# Minibinder substitutions at the surface of an ArsR family regulator

The binder covered a surface of helices, strands and loops on an ArsR family transcriptional regulator from Granulibacter bethesdensis. Serines and glutamines made much of this surface polar, valines provided nonpolar patches, and arginines supplied positive charge.

Target sequence: MDRFTLTPEQATRAAGQMRLYAQPQRLLILSILLQGEHNVGDIEAATTIVQPGLSQQLSALRQAGIVSTRREARQVFYRLTDEICAARVRAALTLFGEATLPDSVTSAPASPRTAYAPSSGGAIFARIV

Starting sequence of the 63-residue minibinder: GMTRAQRRMMRFLRRELRRELRRGGLPPEYGREIMAELYRNYDSPHPYALLYFFLEEEDEAEQ

In silico complex, binder last:
């Protein structure tokens, strides 16, 4: 039974990986990339990390192998390198992310945004659209 | 041709590139090829993303 058994080598690699993820701006970026590939402009808009800092963080993640890039014309796109990277990001956010509010966006707005909650069946006037 | 703003951006990119090359211990001549690529793409909407893309592409010579 090996529920939590690690070799010393595995423990060293795990700790190293955890250190790479343990930065607020990196977690913001990685949470966006869990949703799929994004160009750098979309990441900037979603995270509000300004340049050149955004590209410096993305570069560090690429150097670490956590994200991969491709260029299309004058656009640079970023994605999580593979499903192992994605699983690690999901695990970190599950363990240490803020609790999801159970009352979600279906509550009164403003707190009262709930007036925009999508209905089932996909008729989205979630105007947070 | 390049606008005034684009020429200013190229100067910012050269300064940033020079700093990154020093930090990485890379020779200054390495920056010529990267700057040439940046000038070929002077109208990019994301010049810092291209800077780091070219810098890292040159450093990662395996695939």
């Amino acid at each position: 039974m090996d529920r939590f058994t690690l070799t010393p080598e595995q423990a060293t690699r795990a700790a190293g990986q955890m250190r790479l993820y343990a930065q607020p701006q990196r977690l913001l970026i990685l949470s966006i990339l869990l949703q799929g590939e994004h160009n750098v402009g979309d990441i900037e808009a979603a995270t509000t990390i300004v340049q050149p800092g955004l590209s410096q963080q993305l570069s560090a993640l690429r150097q670490a192998g956590i994200v991969s890039t491709r260029r299309e014309a004058r656009q640079v796109f970023y994605r999580l390198t593979d499903e192992i990277c994605a699983a690690r990001v999901r695990a970190a956010l599950t363990l240490f992310g803020e609790a999801t509010l159970p009352d979600s966006v279906t509550s009164a707005p403003a707190s009262p945004r709930t007036a925009y909650a999508p209905s089932s069946g996909g008729a989205i006037f979630a105007r947070i659209v | 041709g390049m606008t005034r703003a684009q020429r200013r951006m190229m100067r910012f990119l050269r300064r940033e590139l020079r700093r990154e090359l020093r930090r990485g211990g890379l020779p200054p001549e390495y920056g010529r090829e990267i700057m040439a690529e940046l000038y070929r793409n002077y109208d990019s909407p994301h010049p810092y993303a291209l800077l780091y893309f070219f810098l890292e592409e040159e450093d990662e010579a395996e695939q």

In the starting design, the binder's third helix lay across target Val40, Val76 and Arg71 and along the target helix bearing Ser55, Gln56, Ser59 and Arg62. The preceding binder loop met target Arg74. All structures and outcomes were computed, with no affinity measurements behind them. Each variant was made from and compared with the template, the best design up to that point.

## The third helix beside target Arg62 and Arg71

Phe54Asp/Glu56Ser ranked far lower than the starting design. Binder Phe54 had rested against target Arg71, while Glu56 had formed a salt bridge with target Arg62 and a hydrogen bond to Ser59. The variant could not be placed reliably on the target. Loss of the aromatic packing, the charge pair or both may have been responsible.

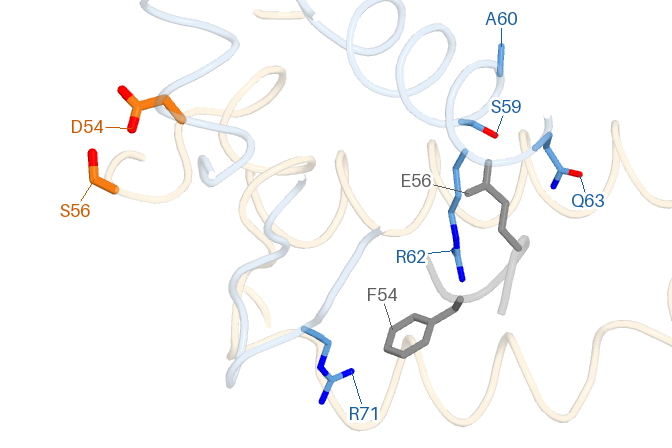
Phe54Asp/Glu56Ser is laid onto the earlier pose near target Ser59, Arg62 and Arg71, with old side chains gray, new ones orange and target residues blue. These views use one predicted model apiece and draw its polar contacts as dashes; the description keeps to bonds found in a majority of the models.

Glu56Asp/Asp59Thr ranked far higher and became the template. Binder Asp56 preserved the salt bridge with target Arg62 and the hydrogen bond to Ser59, and added a hydrogen bond to Gln63. Binder position 59 had no persistent contact before or after. The shorter acid may have fitted this polar patch better, although its effect could not be separated from that of removing the nearby charge.

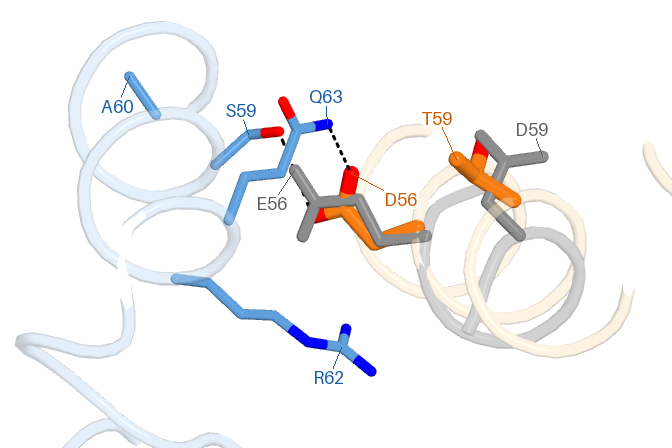
Glu56Asp/Asp59Thr is shown with target Ser59, Arg62 and Gln63.

## The loop facing target Arg74

Asp43Trp ranked far below the new template. Binder Asp43 had made a salt bridge with target Arg74, and no dependable binding arrangement emerged with tryptophan. A bulky, neutral ring could not reproduce that charge pairing.

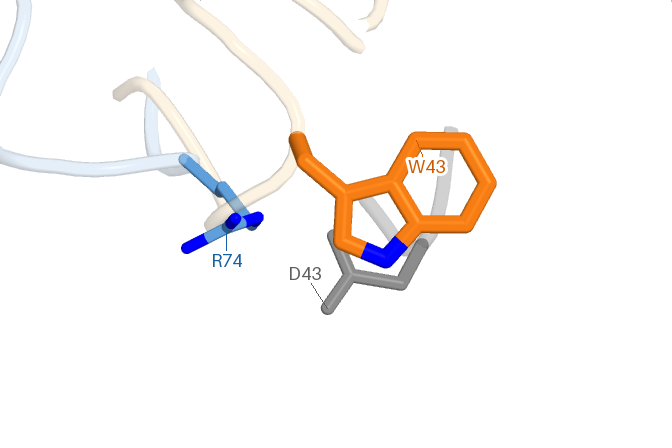
Asp43Trp is overlaid on the earlier pose beside target Arg74.

With Asp43Gln, the design also ranked far lower. Glutamine offered hydrogen bonding but no negative charge for target Arg74, and the binder's placement became uncertain. Aromatic bulk was therefore unlikely to be the whole explanation for the previous result.

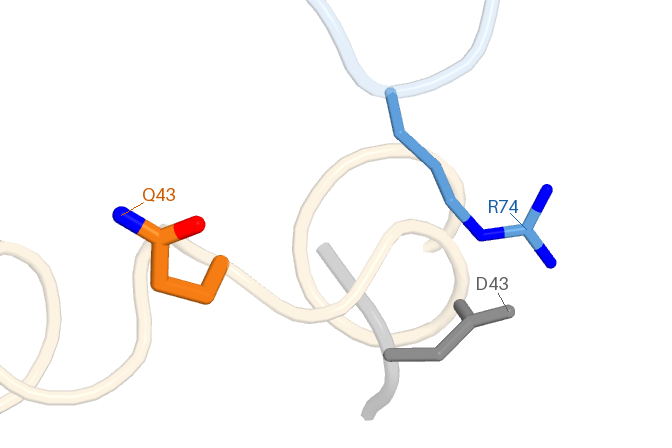
Asp43Gln is laid onto the earlier pose next to target Arg74.

Asp43His likewise ranked far lower, leaving the complex poorly defined. Histidine, mostly uncharged at neutral pH, was another unlikely salt-bridge partner for target Arg74. Together, these substitutions suggested that this particular template depended on the charge pair in the loop.

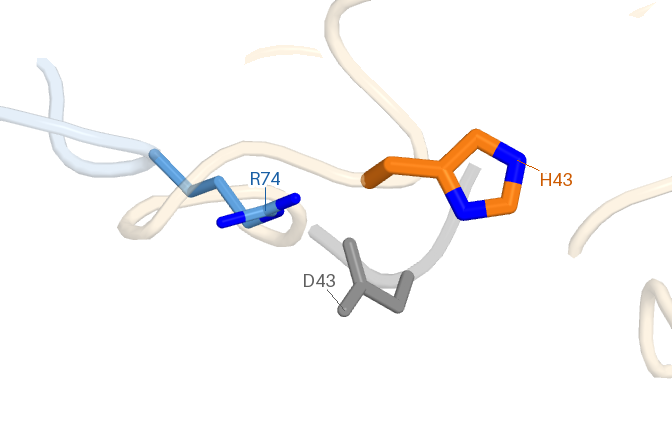
Asp43His is superimposed on the earlier pose with target Arg74.

## The aromatic face and the adjoining loop

The Ser44Thr/Phe53Tyr variant ranked far lower. Binder Ser44 had hydrogen-bonded to the backbone of target Arg74, and Phe53 had lain against target strand residues Thr69, Arg70, Arg71 and Val76. No trustworthy pose was obtained. The branched threonine may have disturbed the loop, or the tyrosine hydroxyl may have fitted poorly against the strands, but neither substitution was tested alone.

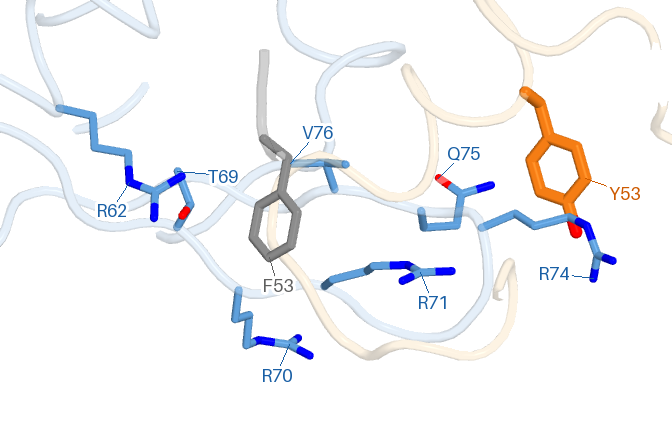
Phe53Tyr is laid onto the earlier pose among target residues including Thr69, Arg70, Arg71 and Val76.

Tyr52Phe ranked lower than the template. Both rings at this third-helix position packed against target Ser55, Gln56 and Ser59, so the contacts did not explain the decline. The tyrosine hydroxyl may have better suited these polar surroundings.

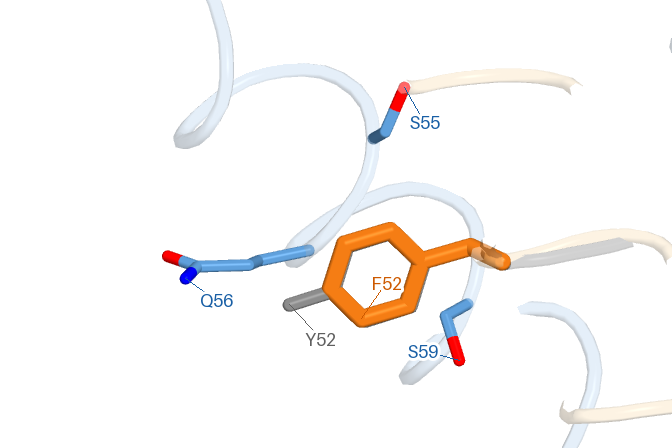
Tyr52Phe is shown against target Ser55, Gln56 and Ser59.

## The first helix near target Ser59

Gly24Arg ranked far higher and was carried forward. Glycine in the binder's first helix had made no lasting contact, whereas arginine reached target Ser59 and formed a hydrogen bond. Binder Glu57 also gained a salt bridge with target Arg62. The long side chain plausibly extended the interface, and replacing a flexible glycine may also have steadied the helix.

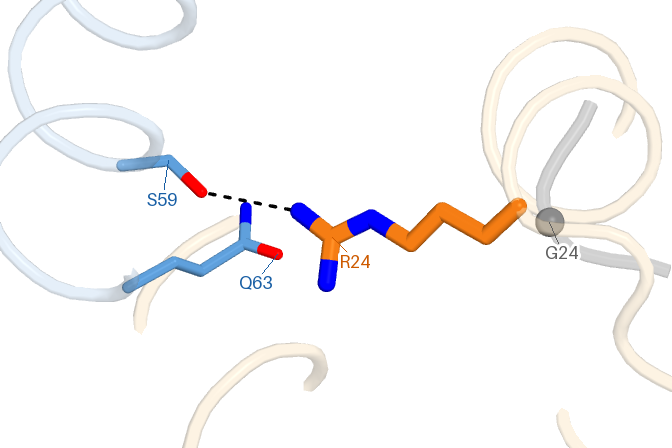
Gly24Arg is shown with target Ser59 and Gln63.

## The target strands and the Arg74 loop

Phe53Ser/Glu57Asp ranked about level with the template, now containing Arg24, and was not retained. Binder Ser53 gave up the ring's contacts with target Thr69 and Arg70, but still touched Val76 and Arg71 and hydrogen-bonded to the latter. Binder Asp57 kept the salt bridge with target Arg62 and added one with Arg71. In the binder loop, Asn41 lost its hydrogen bond to target Arg71, while the Asp43 backbone and Pro45 lost contact with target Arg74. The new polar interactions may have offset these losses.

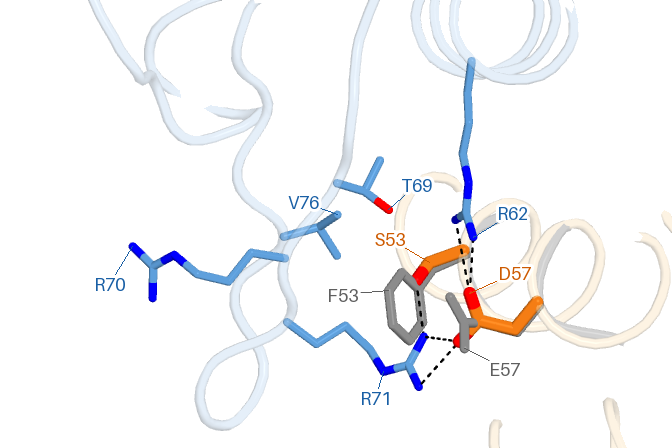
Phe53Ser/Glu57Asp is shown with target Arg62, Thr69, Arg70, Arg71 and Val76.

Asp43Gln, repeated on this template, left the ranking essentially unchanged. A glutamine hydrogen bond to target Arg74 replaced the aspartate's salt bridge and backbone hydrogen bond. Because the same substitution had earlier ranked far lower, the interactions that accompanied Arg24 may have made the loop's charge dispensable. The template kept Asp43.

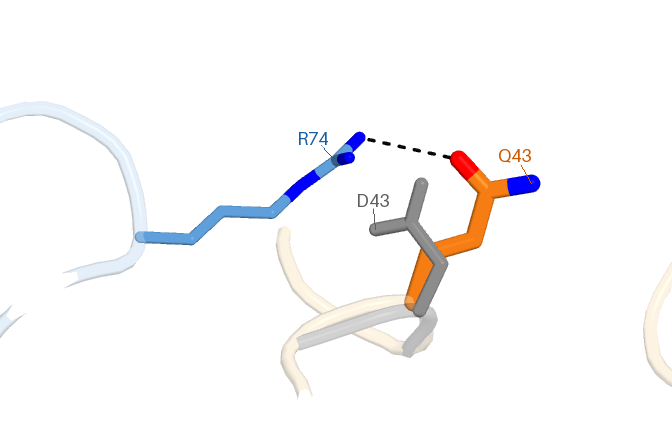
Asp43Gln is shown beside target Arg74.

## Polar contacts around target Ser59 and Arg71

Arg24Gln/Asn41Asp ranked far lower. Binder Gln24 lost the arginine's hydrogen bond to target Ser59 and only grazed Gln63. In the loop, binder Asp41 exchanged a hydrogen bond to target Arg71 for salt bridges with Arg71 and Arg74. However, the binder's Asp43 backbone and Pro45 disengaged from target Arg74, and binder Glu57 no longer paired with Arg62. New salt bridges thus did not guarantee stronger predicted binding. Losing Arg24 was a plausible cause, though Asp41 could have contributed.

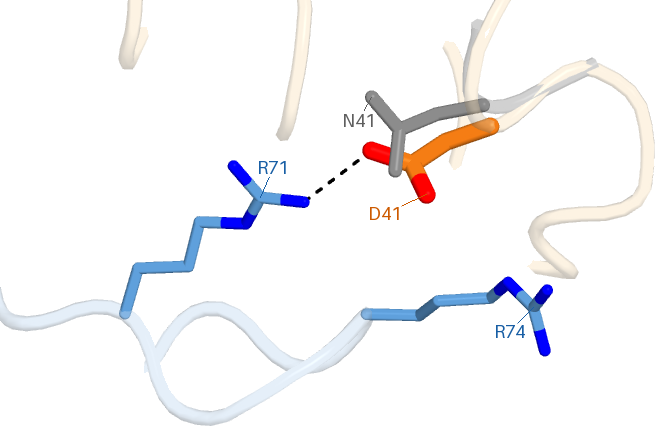
Asn41Asp is shown with target Arg71 and Arg74.

For Tyr52Thr/Asp56Lys, the ranking was far lower and the binder's position unresolved. Binder Tyr52 had covered target Ser55, Gln56 and Ser59, while Asp56 had hydrogen-bonded to target Ser59 and leaned on Arg62. Threonine offered much less packing surface, and lysine would have brought positive charge close to an arginine. Either could have accounted for the drop.

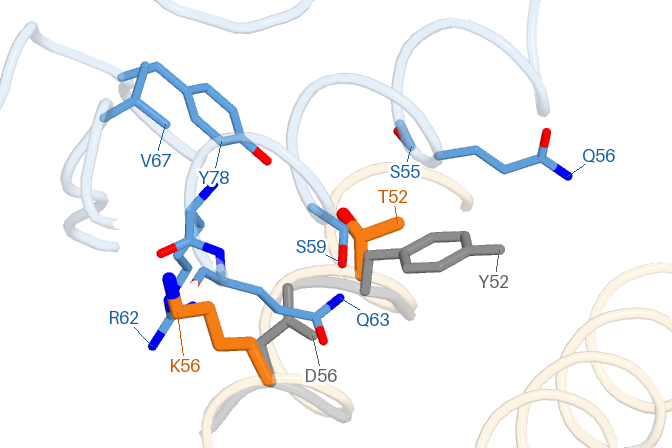
Tyr52Thr/Asp56Lys is overlaid on the earlier pose near target Ser55, Gln56, Ser59 and Arg62.

## The two ends of the third helix

Glu58Ala ranked higher and became the template. Neither side chain at this binder position consistently touched the target. Elsewhere, binder Asp56 gained packing against target Ser59, and binder Glu60 gained a hydrogen bond to Gln63. Binder Glu16 and Pro45 lost their packing against target Pro52 and Arg74, respectively. The benefit was probably indirect: alanine favors helices, and removing a charge from this acidic stretch may have eased internal repulsion.

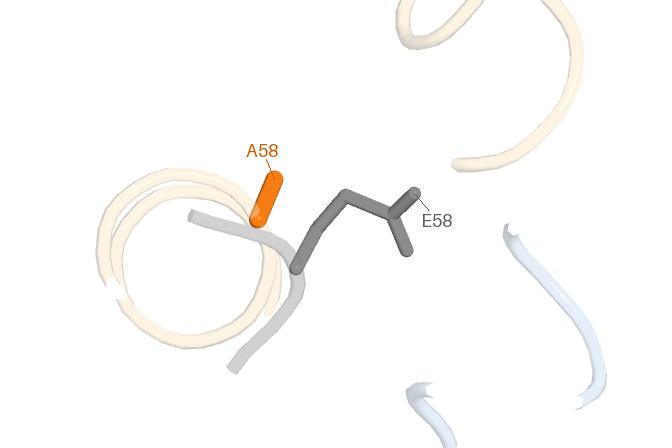
Glu58Ala is shown with the old binder laid onto the new pose and no target residue near enough to draw.

Ala49His, toward the other end of the helix, ranked far lower. Binder Ala49 had sat against target Val40 and Val76, with its backbone hydrogen-bonded to Ser55. Histidine kept these contacts and added packing and a hydrogen bond with target Tyr78. The binder shifted, however, separating its Asn41 and Phe54 from target Arg71 and breaking the salt bridge between its Asp43 and target Arg74. The larger side chain apparently fitted only at the expense of contacts elsewhere.

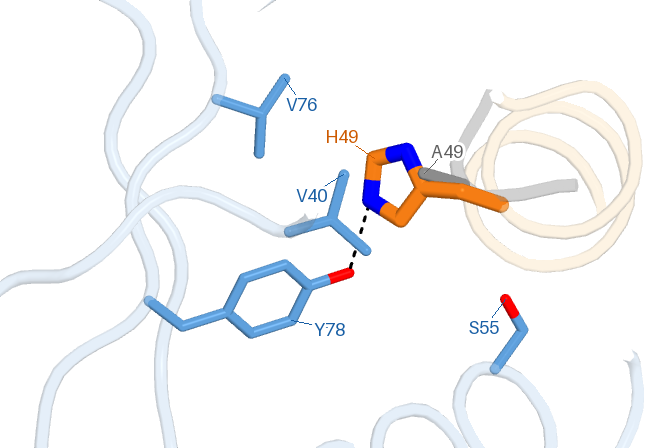
Ala49His is shown with target Val40, Ser55, Val76 and Tyr78.

## Binder position 43 and target Arg74

Asp43Gly made little difference to the ranking and was not adopted. The salt bridge disappeared, and glycine only brushed target Arg74. This supported the inference that the template no longer depended on an acid here.

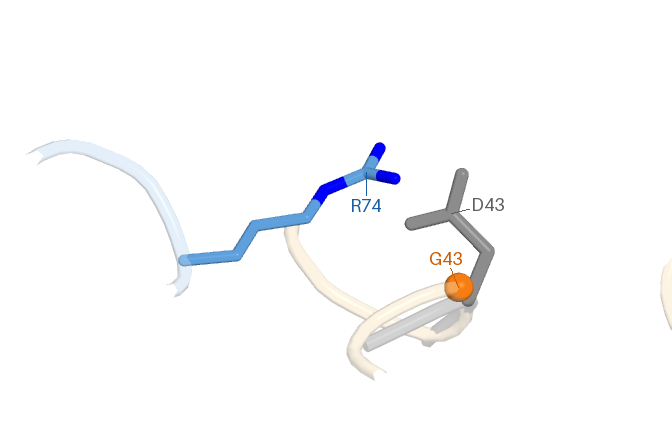
Asp43Gly is shown next to target Arg74.

Asp43Pro ranked on a par with the template, which again stayed in place. A backbone hydrogen bond to target Arg74 replaced the salt bridge, and binder Leu50 gained packing against the same arginine. In this background, the position accepted both flexible glycine and constrained proline.

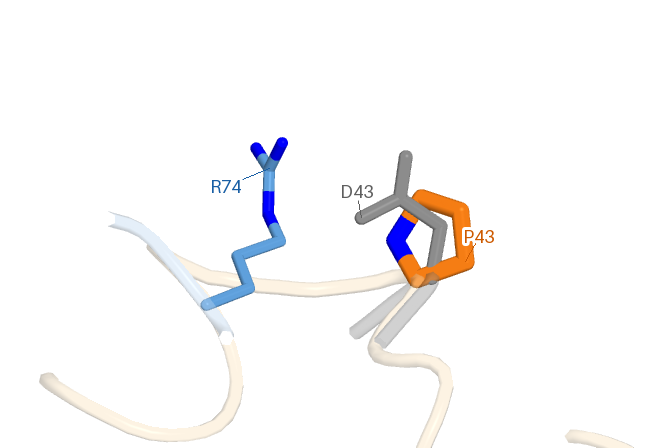
Asp43Pro is shown with target Arg74.

## The interface as a whole

The best design carried Gly24Arg/Glu56Asp/Glu58Ala/Asp59Thr. It ranked far higher than the starting design, and its interface was predicted with confidence.

Final sequence: GMTRAQRRMMRFLRRELRRELRRRGLPPEYGREIMAELYRNYDSPHPYALLYFFLDEATEAEQ

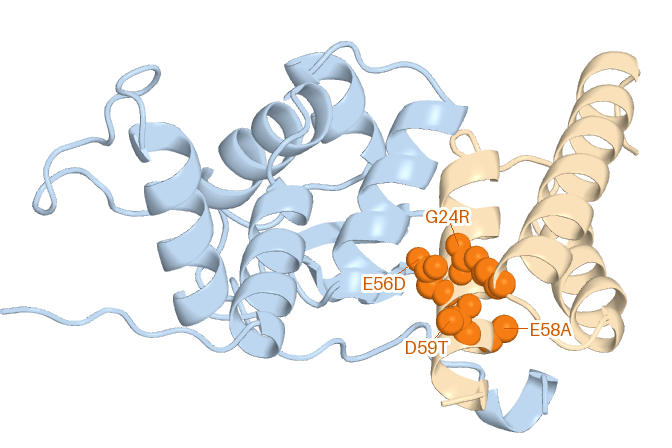
The final complex is shown with the target pale blue, the binder pale orange and the side chains that differ from the start as orange spheres.

The predictions favored a binder whose third helix carried most of the interface. A small residue at binder position 49 suited target Val40 and Val76, and tyrosine at 52 suited the polar patch of Ser55, Gln56 and Ser59 better than phenylalanine did. Binder Leu50, Phe53 and Phe54 packed around target Arg71, although serine was tolerated at 53 when accompanied by Asp57.

Near target Ser59, Arg62 and Gln63, the preferred arrangement combined a short acid at binder position 56, further acids at 57 and 60, and neutral Thr59, which touched Gln63 in the final model. Arginine at binder position 24, reaching target Ser59, and alanine at 58, away from the target, each improved predicted binding. Aspartate was the safest choice at binder position 43, where glutamine, glycine and proline were tolerated in templates containing Arg24.

The predictions argued against bulk at binder position 49, even when it added local contacts. On the less direct evidence of paired substitutions, they also disfavored serine or lysine at 56, loss of the rings at 52 or 54, tyrosine at 53 together with Thr44, and giving up Arg24 while adding an acid at 41.